User: The site on eukaryotic translation initiation factor eIF-1 mixes greasy helical side chains with charged and polar ones, beside an acidic loop. How can a nanobody cover the nonpolar part while satisfying the polar groups around it?

The target sequence is: MSIENLKSFDPFADTGDDETATSNYIHIRIQQRNGRKTLTTVQGVPEEYDLKRILKVLKKDFACNGNIVKDPEMGEIIQLQGDQRAKVCEFMISQLGLQKKNIKIHGF

The starting nanobody is: QVQLQESGGGLVQPGGSLRLSCAASGFTFSSHLMNWVRQAPEKGLEWVSAILAYSGSTYYKDSVKGRFTVSRDNAKNTLYLQMNSLKPEDAAQYYCAKNGFFLKKEFDYRGQGTQVTVSS

Folding the sequences together gives this model.
């Protein structure tokens, strides 16, 4: 039985890490999974927020699938199917009251 | 400063209807999500419904879906809850709350509330 090369595949290998090491920004990223599907990730949402409720609203309002994954170093990360970067950024500013200066959108 | 004033409660029979209102002032009402929460005697605060500021999307506790409708009138700075097919378990003091739907901590409500009583 072949084990997937998860240690040799870092889904964040192409994203660079210098911004995340030096500040507490909210990072919105896009990446491809399995070479076909686009995935939007949201990292660094403040811990006082209820990410399960946020995800429920995002899935409904954006008509997409989504999940929350836990990363030992990055904390909880929201994953959304498709390229939802602009919609997520707008939602965070308008509905959550987060500041644009604290949100970084990668891949623009 | 933020002020919220609930009204429209009263006594109804099971199956009856009430429409609650929440008059808001002291903040830009149209830019904030709003909630209805309720508290029955000897029970904790229970979230009932939310309406988002920009999309107007609505969310409901499962036990009230199909019976309650939340709405807002941004021109009048007023939040509404239309309650139909009321049941005895809906009896409670009802409050509106600014924001808080997306936060882990308890809702921060400030009005006096309005009493809904359901009895035969």
């Amino acid at each position: 039985m072949s084990i997937e090369n998860l240690k040799s595949f870092d889904p964040f290998a192409d994203t660079g890490d210098d911004e995340t090491a030096t500040s507490n920004y909210i990072h919105i990223r896009i990446q491809q999974r399995n070479g076909r599907k686009t995935l939007t990730t949201v990292q660094g949402v403040p811990e006082e927020y209820d990410l399960k409720r946020i995800l429920k609203v995002l899935k409904k309002d954006f008509a997409c699938n989504g999940n929350i994954v836990k990363d030992p170093e990055m904390g909880e990360i929201i994953q959304l199917q498709g390229d939802q970067r602009a919609k997520v950024c707008e939602f965070m500013i308008s509905q959550l009251g987060l500041q644009k200066k604290n949100i970084k959108i990668h891949g623009f | 400063q933020v002020q919220l004033q609930e009204s429209g409660g009263g006594l109804v029979q099971p199956g009856g209807s009430l429409r609650l209102s929440c008059a808001a002032s002291g903040f830009t009402f149209s830019s904030h999500l709003m909630n209805w929460v309720r508290q029955a005697p000897e029970k904790g605060l229970e979230w009932v419904s939310a309406i988002l500021a920009y999309s107007g999307s609505t969310y409901y506790k499962d036990s009230v879906k199909g019976r309650f409708t939340v709405s807002r009138d941004n021109a009048k700075n007023t939040l509404y809850l239309q309650m139909n097919s009321l049941k005895p378990e809906d009896a409670a003091q009802y409050y509106c709350a600014k924001n808080g739907f997306f936060l882990k901590k308890e809702f921060d409500y400030r009005g006096q509330g309005t009493q809904v009583t359901v009895s035969s």

Advisor: Burying nonpolar surface is generally favorable, but polar groups that lose their water need new partners. The structures and binding outcomes here are all computational predictions, not measured in any experiment. In the starting model, CDR3 lies against the target's Glu47 to Asp50 loop and helical residues such as Arg53, Val57 and Phe91, while CDR2 meets Lys60, Asp61, Ser94 and Gln95. Numbering is sequential along each chain and follows no antibody scheme.

User: What does the double mutation Asn99→Asp/Phe107→Tyr in the nanobody's CDR3 do?

Advisor: This mutant is expected to be a much stronger binder than the start and becomes the current lead. Phe107 only grazes the target's Arg53, whereas tyrosine, the same ring with a hydroxyl added, hydrogen bonds to it. Position 99 has no lasting target contact with either side chain. The new bond is a plausible cause, but the mutations come together, so neither can take the credit alone.

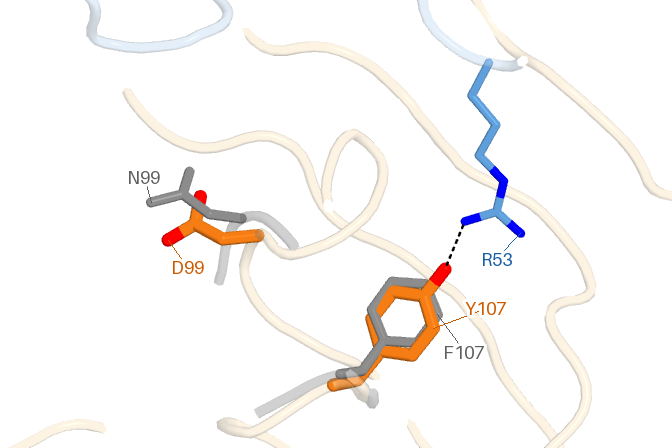
Asn99→Asp/Phe107→Tyr with the target's Arg53, showing old side chains in gray, new ones in orange and target residues in blue. Here and below, any dashes link polar atoms that lie close in one sampled model; the discussion ignores those that don't recur across predictions.

User: With those two in place, what about Ser55→Thr in CDR2?

Advisor: A stronger binder is expected, so Thr55 joins the current lead. Serine brushes the target's Asp61, and threonine brushes both Asp61 and Gln95. The extra methyl may fill a little space or steady the loop, though such light contacts do not settle the reason.

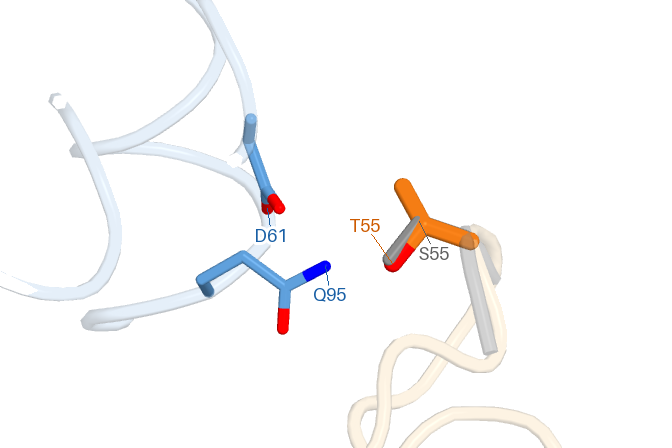
Ser55→Thr beside the target's Asp61 and Gln95.

User: How does Thr58→Ala in the same loop compare?

Advisor: It is expected to bind about as well as the current lead, which keeps Thr58. Both residues hydrogen bond to the target's Lys60 through their backbone, which probably explains why trimming the side chain matters so little.

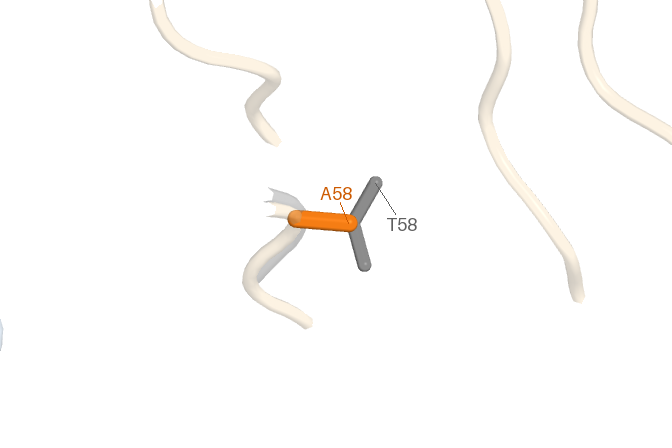
Thr58→Ala, with no target residue near enough to be drawn.

User: And Leu52→Ile, also in CDR2?

Advisor: That mutant is expected to be a far weaker binder. Either isomer rests against the target's Gln95, but the binder's Tyr54 now leaves Ser94 for Glu90 and Gln95, hydrogen bonding to Glu90. Isoleucine branches closer to the backbone, which may push the loop into a less favorable arrangement despite the added contacts.

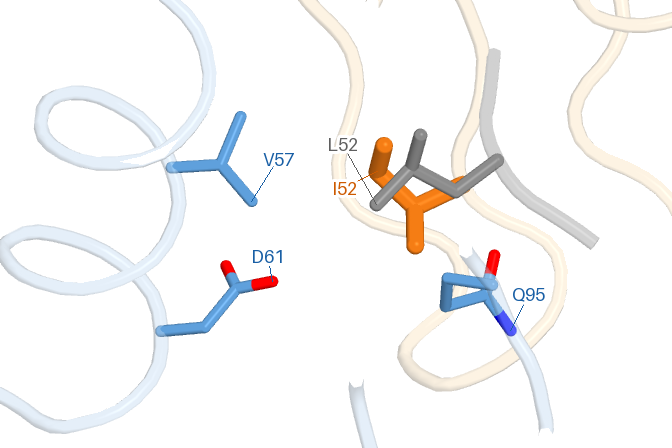
Leu52→Ile with the target's Val57, Asp61 and Gln95.

User: What happens with Phe102→Asn in CDR3?

Advisor: The expectation is a weaker binder. Phe102 nestles among the target's Arg53, Ile54, Val57, Phe91 and Leu96, and its backbone hydrogen bonds to that of Asp50. With asparagine, the nanobody adopts a different pose in which this residue merely skims Glu48 and Tyr49. A small polar amide seems a poor substitute for a ring on this largely hydrophobic patch.

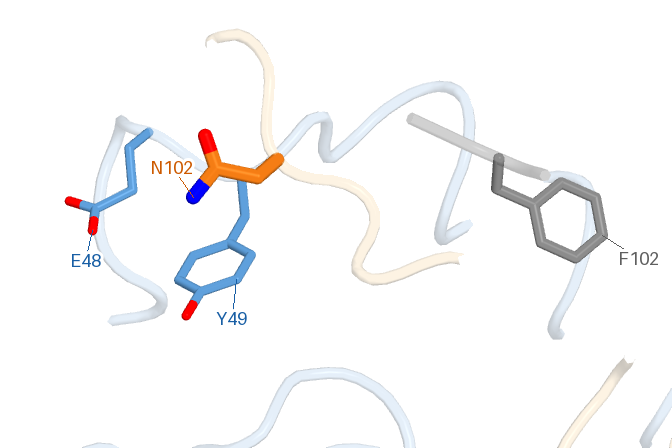
Phe102→Asn near the target's Glu48 and Tyr49, with the old binder laid onto the new pose.

User: What does Tyr54→Ser do in CDR2?

Advisor: It is expected to make a much weaker binder. Tyrosine lies against the target's Ser94, while serine hydrogen bonds to Ser94 and Gln95. Those bonds must compete with water and apparently do not repay the loss of the ring's packing.

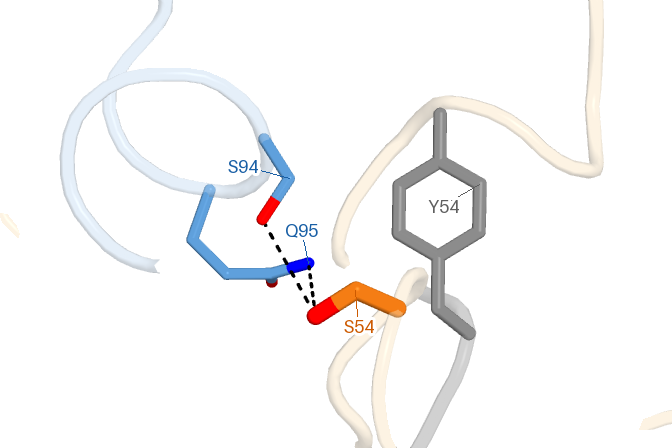
Tyr54→Ser next to the target's Ser94 and Gln95.

User: How about reversing a CDR3 charge with Lys105→Glu?

Advisor: Expected binding is essentially unchanged, and the current lead retains Lys105. Neither residue holds a steady contact with the target, consistent with a position where charge counts for little.

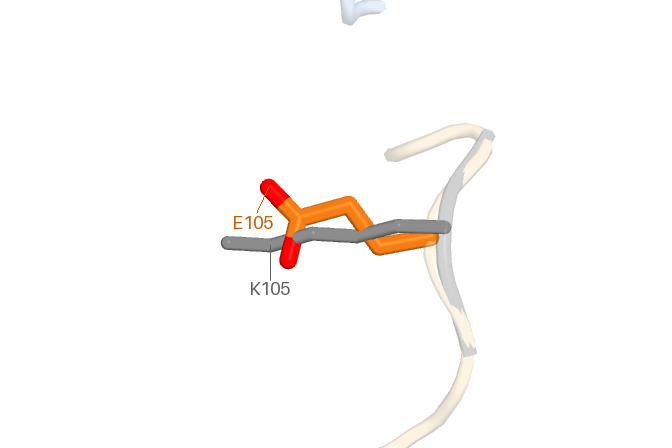
Lys105→Glu, with no target residue within drawing range.

User: What comes of Leu103→Phe in that loop?

Advisor: This one is expected to be a far weaker binder. Leu103 leans on the target's Glu48 and Tyr49. Phe103 instead takes up the hydrophobic patch and the Asp50 backbone bond that Phe102 holds in the current lead, and the pose shifts. The binder's Leu33 gains contacts with Gln95 and its Tyr54 with Glu90, but its Thr58 lets go of Lys60 and its Phe101 of Arg53. The added ring may compete for the patch and pull CDR3 out of register.

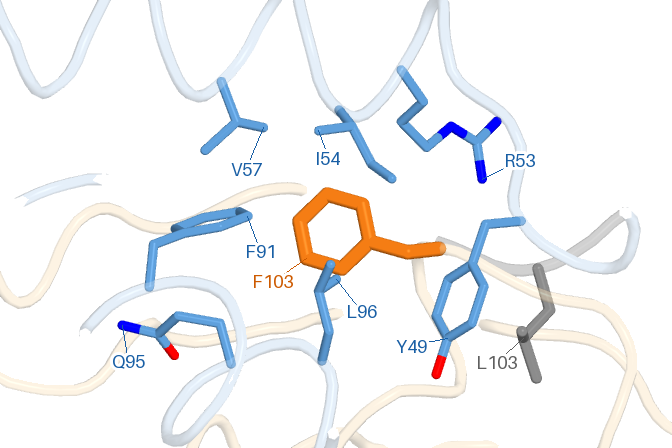
Leu103→Phe with target residues including Tyr49, Arg53, Ile54, Val57, Phe91 and Leu96.

User: And the CDR3 pair Phe101→Glu/Lys104→Asn?

Advisor: A much weaker binder is expected. In the current lead, Phe101 lies against the target's Arg53 and makes a backbone hydrogen bond to it. Lys104 bonds to the backbones of the target's Glu47 and Glu48 and stretches along Glu48, Tyr49 and Asp50. The mutant cannot be placed reliably, so its contacts are unknown. Losing a ring and losing a positive charge beside an acidic loop could both hurt, but their effects cannot be separated.

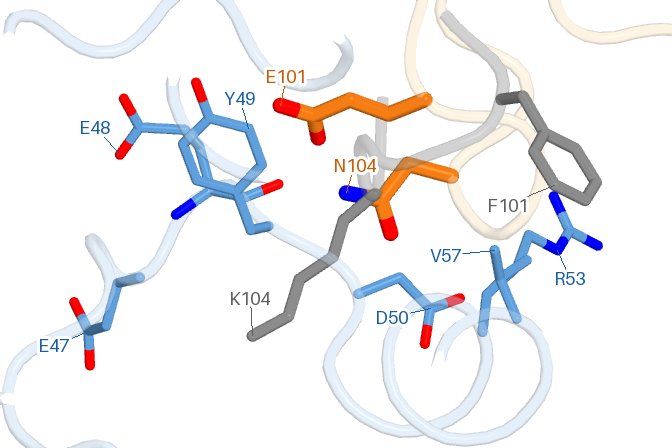
Phe101→Glu/Lys104→Asn laid onto the earlier design's pose, with the target's Glu47 to Asp50, Arg53 and Val57.

User: How does Phe102→Leu fare?

Advisor: It is expected to be a weaker binder than the current lead. Leucine keeps the backbone bond to the target's Asp50 and still touches Arg53, Ile54 and Leu96, but no longer reaches Val57 or Phe91. The binder's Lys104 picks up a contact with Glu47. Taken with the asparagine mutant, this suggests that the patch favors a side chain that is large as well as nonpolar.

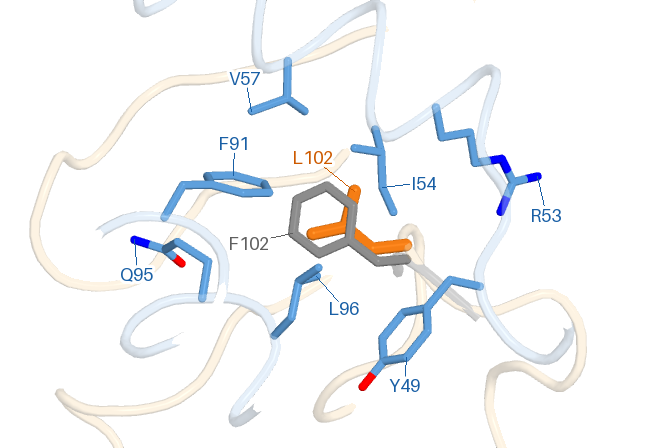
Phe102→Leu among target residues including Arg53, Ile54, Val57, Phe91 and Leu96.

User: What about Leu103→Pro?

Advisor: Proline is expected to give a far weaker binder. Leucine sits against the target's Glu48 and Tyr49, but the mutant has no trustworthy pose to compare. Proline restricts the backbone, so it may distort the stretch where the binder's Phe102 and Lys104 bond to the target's main chain.

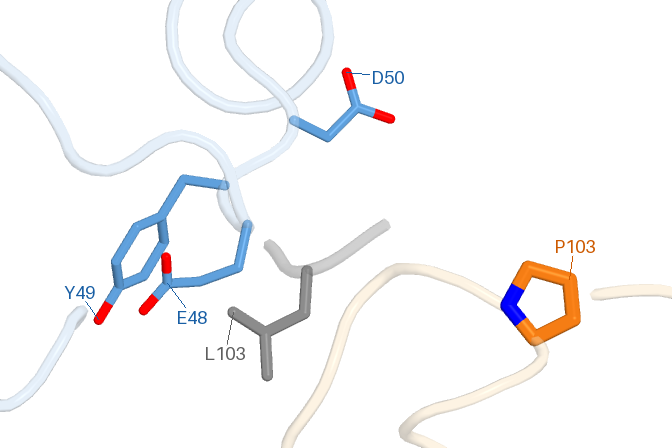
Leu103→Pro laid onto the earlier design's pose, beside the target's Glu48, Tyr49 and Asp50.

User: Back in CDR2, what is the effect of Tyr54→Thr?

Advisor: The mutant is expected to be a weaker binder. Threonine trades tyrosine's packing against the target's Ser94 for packing and a hydrogen bond with Gln95, while the binder's Ala53 loses its backbone bond to Gln95. The setback is smaller than with serine, perhaps because threonine still offers some packing.

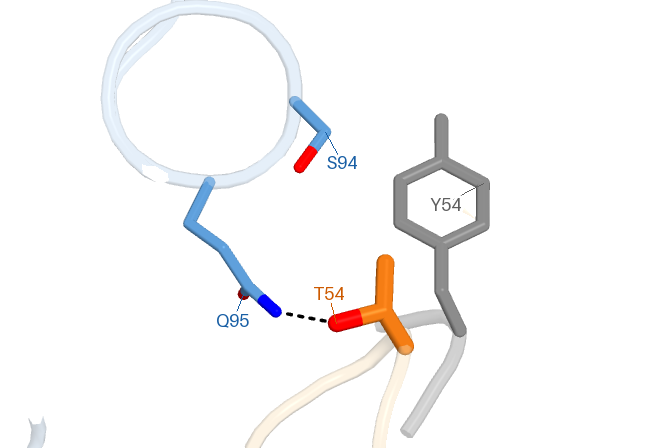
Tyr54→Thr with the target's Ser94 and Gln95.

User: And Leu33→Ala/Thr55→Ser, spanning CDR1 and CDR2?

Advisor: Together they are expected to yield a weaker binder. Alanine loses Leu33's faint contact with the target's Gln95, and the binder's Leu52 also comes away from Gln95. Position 55 grazes Asp61 and Gln95 either way. Undoing the earlier threonine gain probably contributes, and Leu33 may support Leu52, but its share is not isolated.

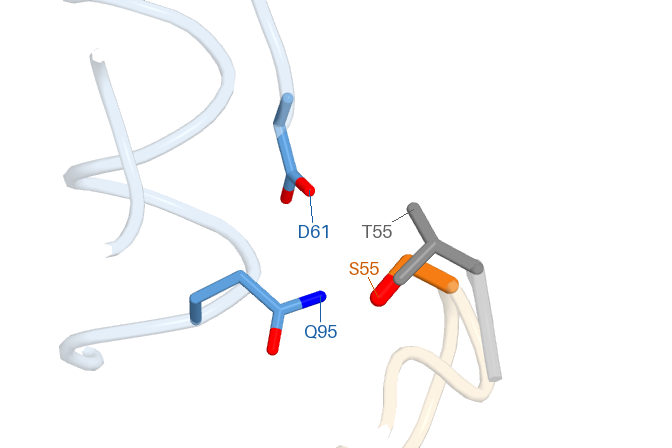
The Thr55→Ser mutation near the target's Asp61 and Gln95.

User: What does Tyr54→Arg give?

Advisor: A weaker binder is the expectation. Arginine still lies against the target's Ser94, hydrogen bonds to it and forms a salt bridge with Glu90. However, the binder's Leu52 and Ala53 both lose their hold on Gln95. As with serine and threonine, new polar bonds seem not to make up for the way tyrosine fits.

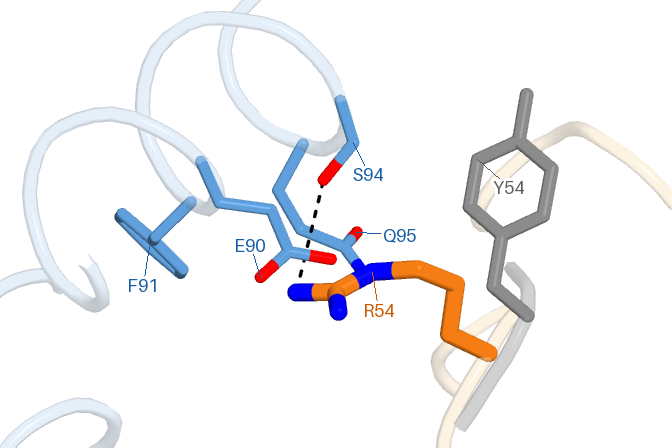
Tyr54→Arg with the target's Glu90, Phe91, Ser94 and Gln95.

User: How does Ser57→Arg in CDR2 turn out?

Advisor: It is expected to be a much weaker binder. Serine's hydrogen bond to the target's Asp61 gives way to packing and a salt bridge with the same residue, so the contacts alone do not explain the drop. Confining a long, positive side chain near the target's Lys60 may be costly.

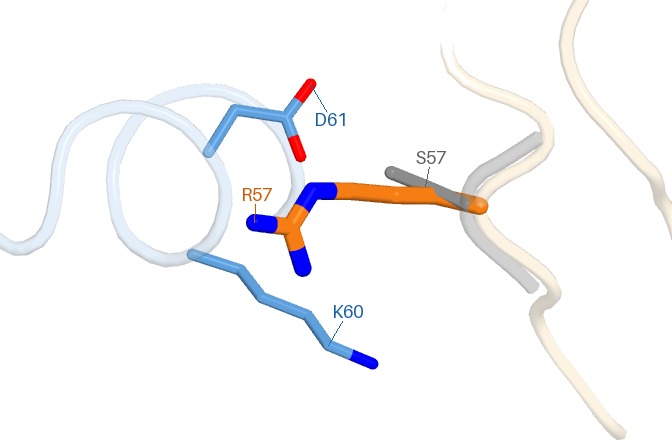
Ser57→Arg beside the target's Lys60 and Asp61.

User: What about Glu106→Gly in CDR3?

Advisor: This mutant is expected to be a stronger binder and becomes the current lead. Neither residue makes a sustained target contact, so the interface offers no direct explanation. Glycine might ease the loop's turn, or remove an unfavorable charge, although the indifference to Lys105→Glu argues against net charge alone.

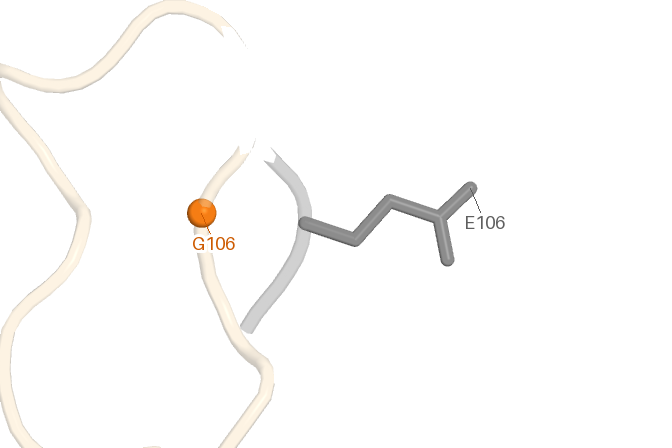
Glu106→Gly, with no target residue close enough to show.

User: Which design comes out best overall?

Advisor: The one carrying Ser55→Thr/Asn99→Asp/Glu106→Gly/Phe107→Tyr. It is expected to be a far stronger binder than the start, and its interface is modeled with confidence.

Its sequence is: QVQLQESGGGLVQPGGSLRLSCAASGFTFSSHLMNWVRQAPEKGLEWVSAILAYTGSTYYKDSVKGRFTVSRDNAKNTLYLQMNSLKPEDAAQYYCAKDGFFLKKGYDYRGQGTQVTVSS

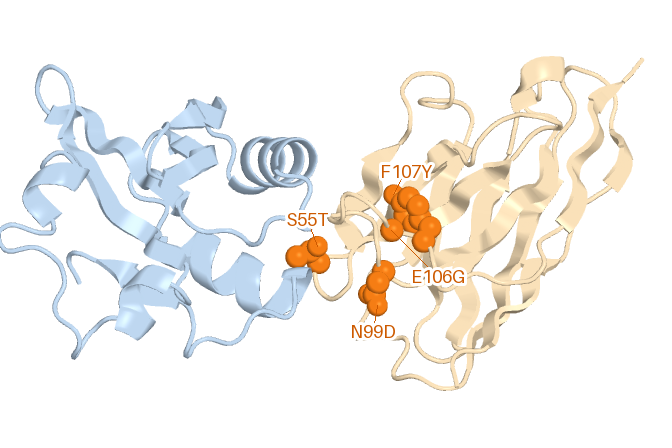
The whole final complex, with the target in pale blue, the binder in pale orange and side chains that differ from the start as orange spheres.

User: So what does this target want from a binder?

Advisor: The predictions favor a CDR3 with a large aromatic residue at 102, covering the target's Ile54, Val57, Phe91 and Leu96. The binder's Leu103 and Lys104 follow the acidic loop, held by backbone bonds from positions 102 and 104, while its Phe101 and Tyr107 engage Arg53. The evidence for positions 99, 101, 104 and 107 comes only from paired mutations. Glycine is preferred to glutamate at 106.

In CDR2, they favor Leu52, Ala53 and Tyr54 against the target's Ser94 and Gln95, threonine at 55, and a small serine at 57. In the final model the binder's Tyr59 supplies the hydrogen bond to Asp61 and rests on Val57 and Lys60. Positions 58 and 105 tolerate the mutations examined.

The predictions argue against smaller side chains at 102, phenylalanine or proline at 103, isoleucine at 52, arginine at 57, and giving up the ring at 54 for extra hydrogen bonds or a salt bridge.